# Mutating a minibinder against a Desulfobulbaceae histidine kinase

The target is a histidine kinase from Desulfobulbaceae, possibly a single domain of it.

Target sequence: MKDLQWNREFALEQAGEDEELLAELLELLISASGADLARIKQGYQEQDAGKMADAAHSIKGAAASLGIEEFRQTASALEQAGRSGDLAGAFALLPALEDIISQLADLK

Starting binder sequence: SKAAKVAVEQAKRGQKVEKELKEIGADPGKFFEIIIPMVVKRIFIKIGGVSEEKADKAAEIIIKNVKEGNPEKAIEEAKKELN

The two are predicted to dock like this:
Amino acid sequence: MKDLQWNREFALEQAGEDEELLAELLELLISASGADLARIKQGYQEQDAGKMADAAHSIKGAAASLGIEEFRQTASALEQAGRSGDLAGAFALLPALEDIISQLADLK
Amino acid sequence: SKAAKVAVEQAKRGQKVEKELKEIGADPGKFFEIIIPMVVKRIFIKIGGVSEEKADKAAEIIIKNVKEGNPEKAIEEAKKELN
Repeated sequence: MKDLQWNREFALEQAGEDEELLAELLELLISASGADLARIKQGYQEQDAGKMADAAHSIKGAAASLGIEEFRQTASALEQAGRSGDLAGAFALLPALEDIISQLADLK
Repeated sequence: SKAAKVAVEQAKRGQKVEKELKEIGADPGKFFEIIIPMVVKRIFIKIGGVSEEKADKAAEIIIKNVKEGNPEKAIEEAKKELN
């Protein structure tokens, strides 16, 4: 998927209408989300659905902060699966999160 | 002084947006706690023309006082730090 659902105008408002700062915030989101994604993988290895959900929750919040709706929705789905104890369902969503992070990196 | 006023307005906007996102179930969480300080700091650097260290301190003062409901105090305290 190459056409992200992103409310860039909302994100720019959060950056004080500063395009350079918005780019910096996007870099931080990508970095923080990458760390959270690693925590999701670790949670799966440990059979800890709650850990997976907690890390997905962090991604969901970061995505909401910058109006990246597709990222938020995908992270929310993984969080919900983790909260219900559905380890396999949560893990199945991981490639979608990885793809979105890759697409965000290309937008820079 | 201009930088402090702009910083207060941006901090208030950020807090309002955070509340609105929570109300619709899109809780921005800890990442939003990163955004507001960065934006406020950038205002002091670009509009205020101050060093990064002073901008950090001024931003801390603004955010604390705006969170406490004291925007006029935020301006006054930030101005003291910049002098």

None of these binders was made or assayed, so every structure and binding effect below is a computed prediction.

## The interface rim and the hydrophobic patch

The first variant changed Q to L at binder position 10 and A to P at position 26, and was predicted to be severely damaging. In helix 1, Q10 had hydrogen-bonded to the backbone of target E13, which a leucine side chain cannot do. A26, in a loop, had only grazed target A64 and R72. The variant could not be placed reliably on the target, leaving the cause open. The starting design remained the incumbent, the best design so far.

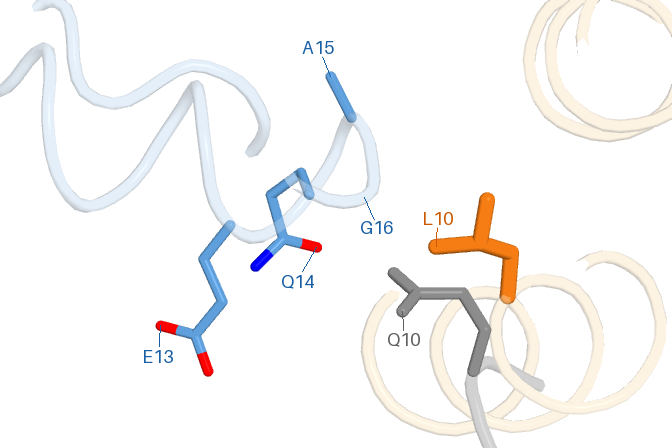
Q to L at position 10 near target E13, Q14, A15 and G16, with the old side chain gray, the new one orange and target residues blue. These views use one predicted model apiece and draw its polar contacts as dashes; the text counts only contacts that most of the models share.

Changing K to R at position 46, in helix 2, left predicted binding essentially unchanged. Both positive side chains formed salt bridges with target D18 and E20, so this acidic spot appeared to accept either. The incumbent kept K46.

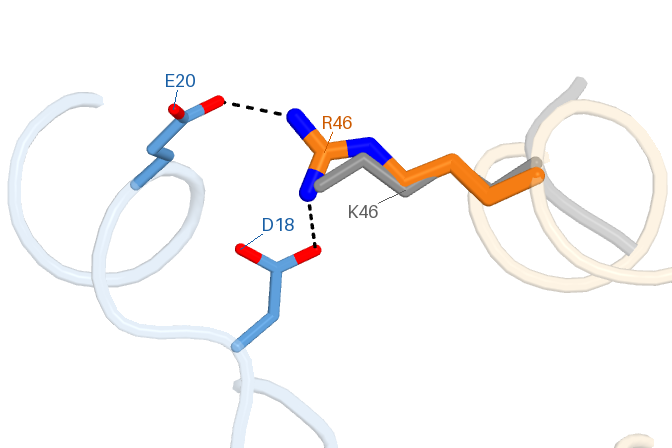
K to R at position 46, with target D18 and E20.

Next came A to W at position 26 with F to Y at position 31, and predicted binding was sharply reduced. F31, in helix 2, had rested against target L28, L29, A62, S65 and L66. Tyrosine might bury a hydroxyl in that largely nonpolar patch, and tryptophan might crowd the loop, but the modelled complex was too uncertain to support either explanation.

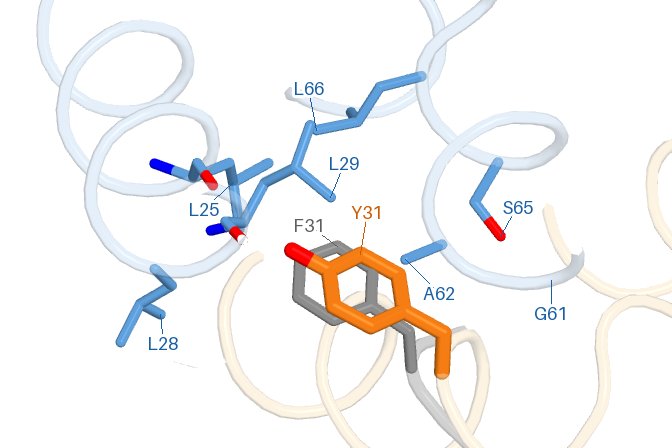
F to Y at position 31, with target L25, L28, L29, G61, A62, S65 and L66.

Pairing Q to Y at position 15 with I to V at position 35 was predicted to strengthen binding. Neither residue at position 15, in helix 1, touched the target consistently. In helix 2, I35 had reached target Q14, L25 and L66, whereas V35 met only L25, and binder M38 also lost target L28.

Elsewhere, binder R13 gained a salt bridge with target E17, binder L21 settled against target S65, and the backbone of binder G25 hydrogen-bonded to target K60. The shorter valine may have let the binder reseat, although neither mutation was tried alone. Both were carried into the new incumbent.

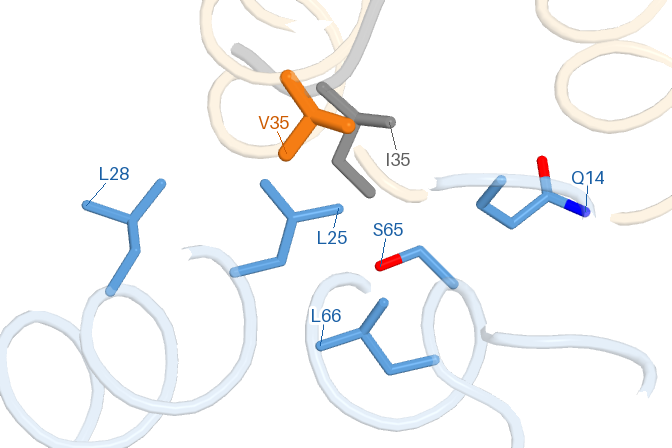
I to V at position 35, with target Q14, L25, L28, S65 and L66.

## Helix 1 and the following loop

A single mutation, G to Q at position 14, was predicted to be advantageous. The glycine had made no lasting target contact, while the glutamine hydrogen-bonded to the backbone of the target's own Q14. That bond probably helped, as may replacing a flexible glycine within a helix. Although binder R13 lost its salt bridge with target E17, this variant became the incumbent.

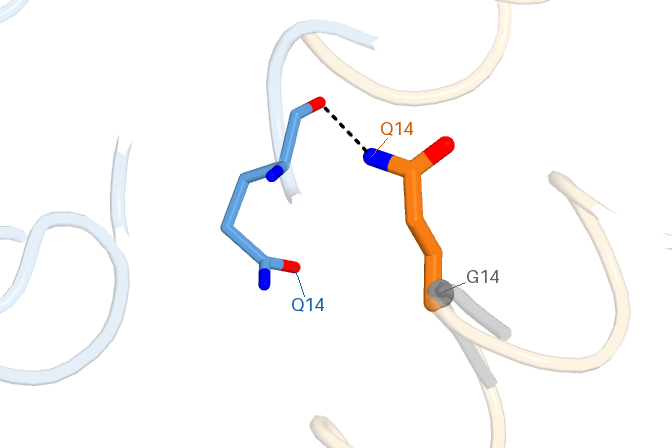
G to Q at binder position 14, with target Q14.

The variant with R to K at position 13 and G to Y at position 25 was far inferior by the score. R13 had by then only brushed target E13, and K13 made no consistent contact. Y25 lay against target A64 and R72 but gave up the backbone hydrogen bond to target K60. Binder V17 also lost target Q14, and binder L21 lost target S65. The ring may have displaced the loop and the neighbouring helix, costing more than it added.

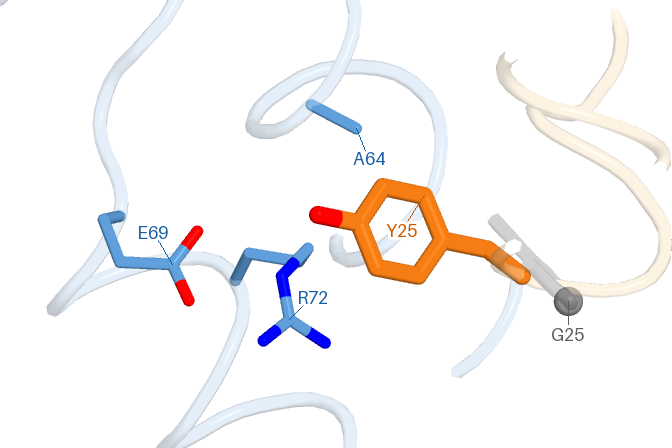
G to Y at position 25, with target A64, E69 and R72.

## The binding face of helix 2

Predicted binding improved with F to M at position 32 and A to V at position 78. F32 had leaned on target S65, whereas M32 only skimmed target Q14 and S65. Position 78, in helix 4, had no regular target contact before or after. Binder P28 gained packing against target G61, perhaps because the flexible methionine allowed a closer approach, though valine could instead have acted through the binder's fold. The incumbent took on both mutations.

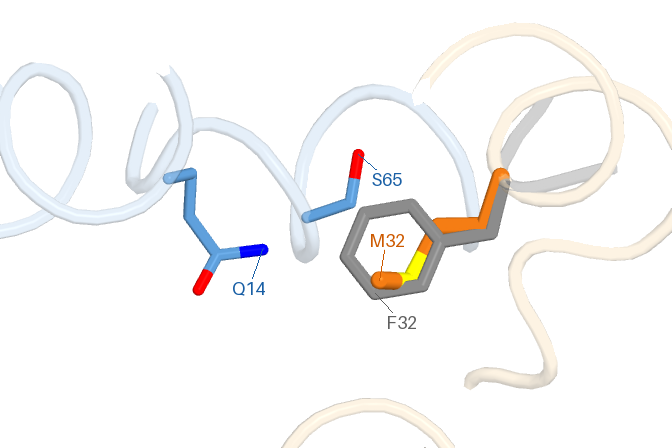
F to M at position 32, with target Q14 and S65.

M to D at position 38, together with R to K at position 42, was predicted to weaken binding greatly. M38 had packed against target L25, while D38 put a negative charge near the negative target E24. K42 preserved the arginine's contact with target L21 and its salt bridge with E24. Repulsion and lost nonpolar packing made aspartate the likelier cause, although it was not isolated.

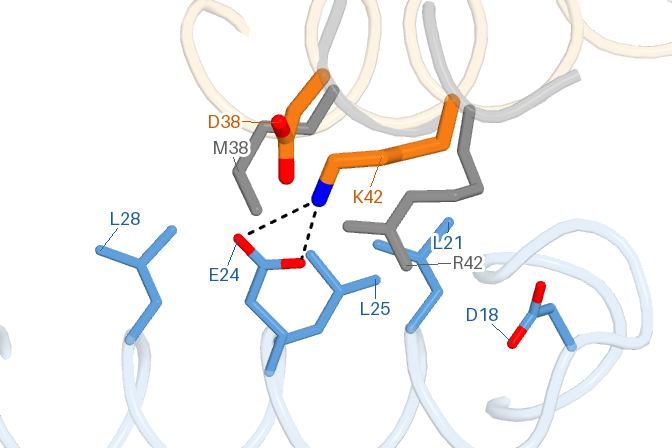
M to D at position 38 and R to K at position 42, with target D18, L21, E24, L25 and L28.

On its own, F to M at position 31 was predicted to be highly damaging. The incumbent's F31 spanned target L28, L29, A62 and L66. Methionine kept the first three but missed L66, and binder P28 came away from target G61. Being hydrophobic was apparently not enough here, and the broad, rigid ring probably filled the patch better than a thin chain.

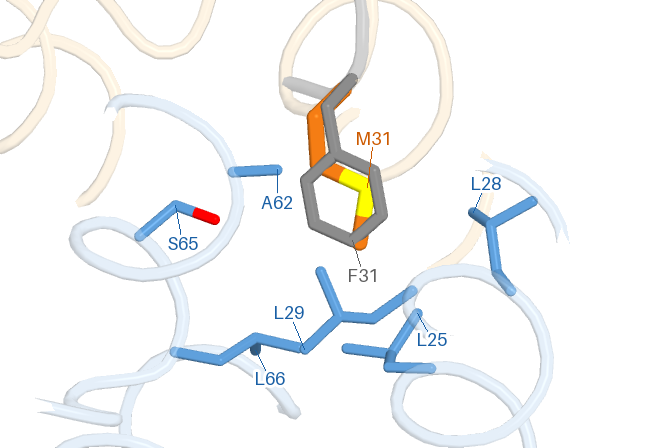
F to M at position 31, with target L25, L28, L29, A62, S65 and L66.

With G to Q at position 25 and R to K at position 42, predicted binding was reduced. Q25 retained the backbone hydrogen bond to target K60, and K42 again kept target L21 and E24, so the contacts did not explain the decline. The loop may prefer a backbone shape most accessible to glycine, or lysine may be a poorer partner for E24.

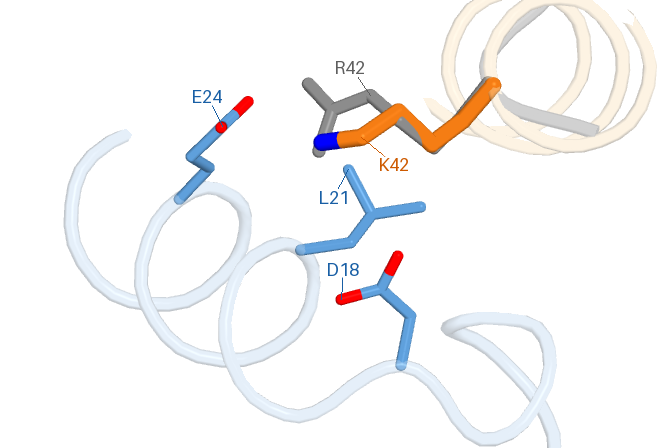
R to K at position 42, with target D18, L21 and E24.

## Around target Q14 and the nearby leucines

Shortening Q to N at position 14 was predicted to be tolerated. Asparagine made the same hydrogen bond to the backbone of target Q14, and binder Q10 picked up contact with target G16. Either amide seemed able to reach, and the incumbent retained glutamine.

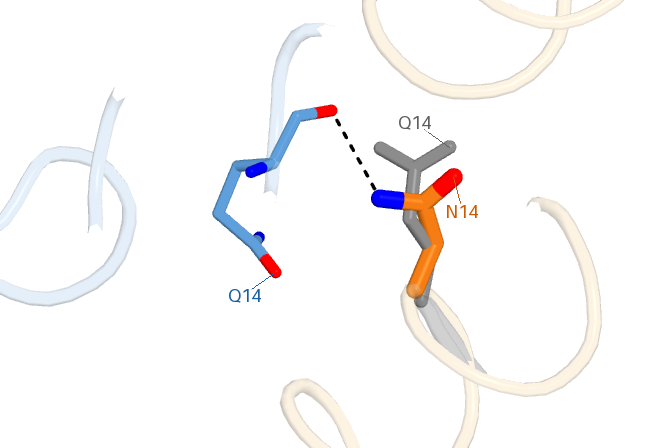
Q to N at binder position 14, with target Q14.

Combining Q to S at position 14 with F to L at position 31 gave a variant that was much inferior by the score. Serine, shorter than either amide, lost the bond to target Q14. L31 held target L28 and A62 but not L29 or L66, and binder P28 lost target G61. Either mutation could have contributed, though the reduced coverage at position 31 echoed the methionine variant.

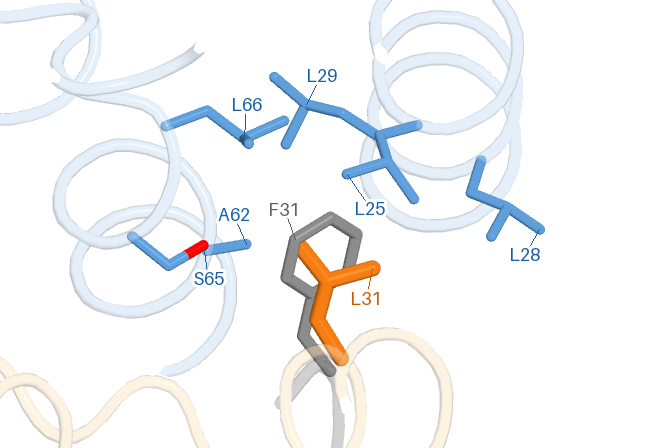
F to L at position 31, with target L25, L28, L29, A62, S65 and L66.

Predicted binding was greatly reduced by V to Q at position 17 with D to S at position 27. V17, in helix 1, had packed against target F10 and Q14, and Q17 kept only F10. In the loop, D27 and S27 both lightly touched target H57 and G61. Binder F31 gained target S65 while binder P28 lost target G61. A polar amide may suit the aromatic F10 poorly, but an effect of serine on the loop could not be excluded.

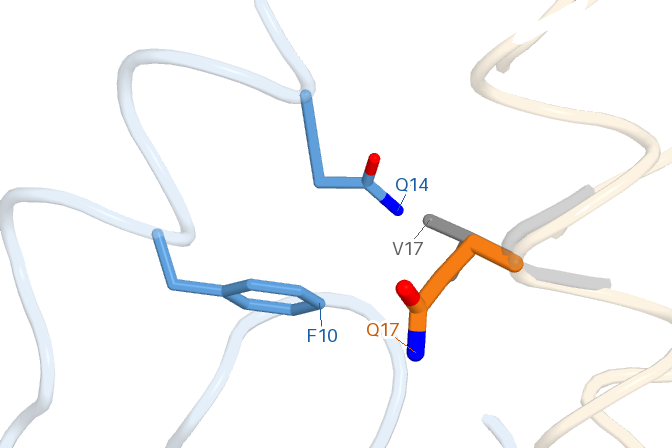
V to Q at position 17, with target F10 and Q14.

Q to Y at position 10 and R to N at position 42 together made no appreciable difference to predicted binding. Y10 exchanged a hydrogen bond to the backbone of target E13 for one to the backbone of target Q14, and lay against target Q14 and G16. N42 kept target L21 and traded the E24 salt bridge for a hydrogen bond to target D18.

Binder Q14 shifted its bond from the backbone of target Q14 to the side chain, binder V17 lost that same residue, and binder P28 lost target G61. Gains and losses may have cancelled, and the incumbent stayed.

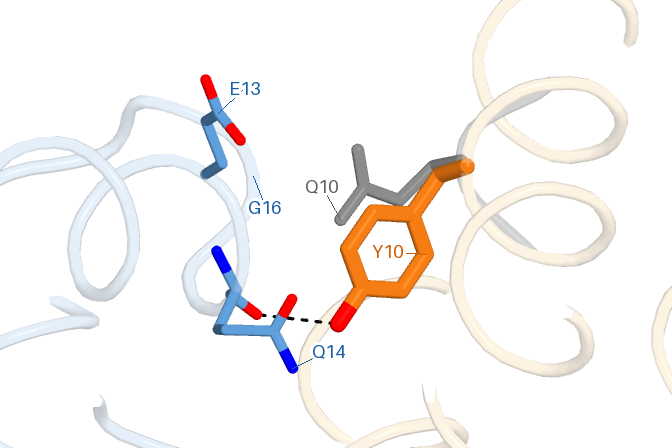
Q to Y at position 10, with target E13, Q14 and G16.

A variant carrying Q to R at position 10 and L to E at position 21 was predicted to weaken binding substantially. R10 preserved the hydrogen bond to the backbone of target E13. Binder L21, in helix 1, had covered target A64 and S65, but E21 only grazed target G61. Binder V17 lost target Q14 and K46 lost target E20, while F31 gained target S65 and M38 gained target L21. Putting a charge where leucine had packed was the more plausible problem, though neither mutation was tested separately.

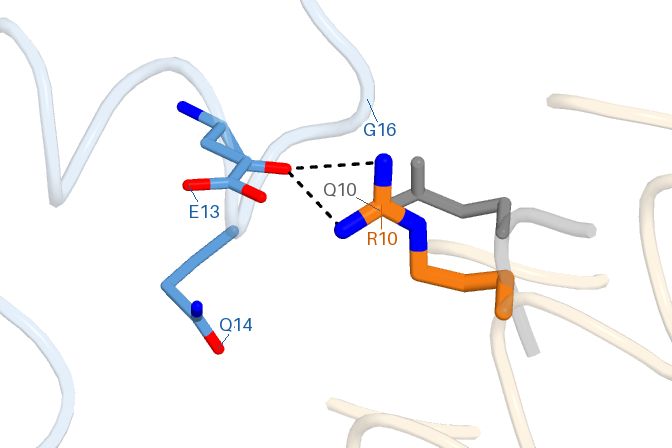
Q to R at position 10, with target E13, Q14 and G16.

F to W at position 31 with V to I at position 39 was predicted to be strongly damaging. W31 kept all the phenylalanine's partners and added a hydrogen bond to target S65, and binder Q14 gained one to target Q14. However, I39 retained only target L21, where V39 had also reached target A15, and binder I34 lost target L28. The extra bulk at either position may have pushed helix 2 out of its close fit.

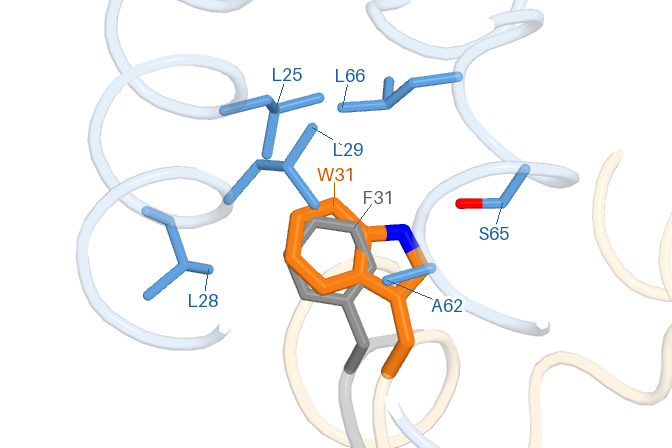
F to W at position 31, with target L25, L28, L29, A62, S65 and L66.

## The whole interface

The best design was the incumbent established by the mutations at positions 32 and 78. It differed from the start by Q14, Y15, M32, V35 and V78, had a confidently modelled interface, and was far superior to the start by the score.

Final binder sequence: SKAAKVAVEQAKRQYKVEKELKEIGADPGKFMEIVIPMVVKRIFIKIGGVSEEKADKAAEIIIKNVKEGNPEKAIEEVKKELN

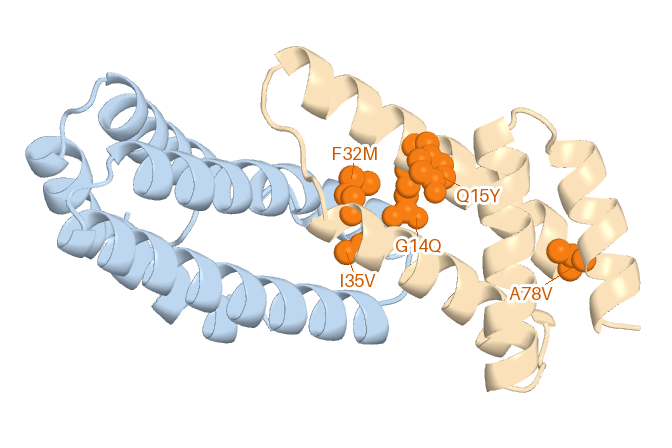
The final complex, with the target pale blue, the binder pale orange and side chains that differ from the start as orange spheres.

The predictions favor a snug nonpolar face on helix 2. At its centre, binder F31 covered target L28, L29, A62 and L66, and every variant replacing it fared much worse, although only methionine was tried alone. Binder I34, V35, M38 and V39 extended that face over target L28, L25, L21 and A15. Beyond it, the predictions favor a positive residue, K or R, at position 46 for target D18 and E20. R42 paired with target E24, though a variant with N42 and Y10 did about as well.

On helix 1, they favor an amide, Q or N, at position 14 to reach the backbone of target Q14, a hydrogen-bonding side chain at position 10, and nonpolar V17 and L21 against target F10 and A64. In the loop, they favor keeping G25 beside target K60.

Largely on the evidence of paired mutations, the predictions argue against a negative charge near target E24, polar replacements at binder positions 17 and 21, and added bulk at positions 25, 31 or 39.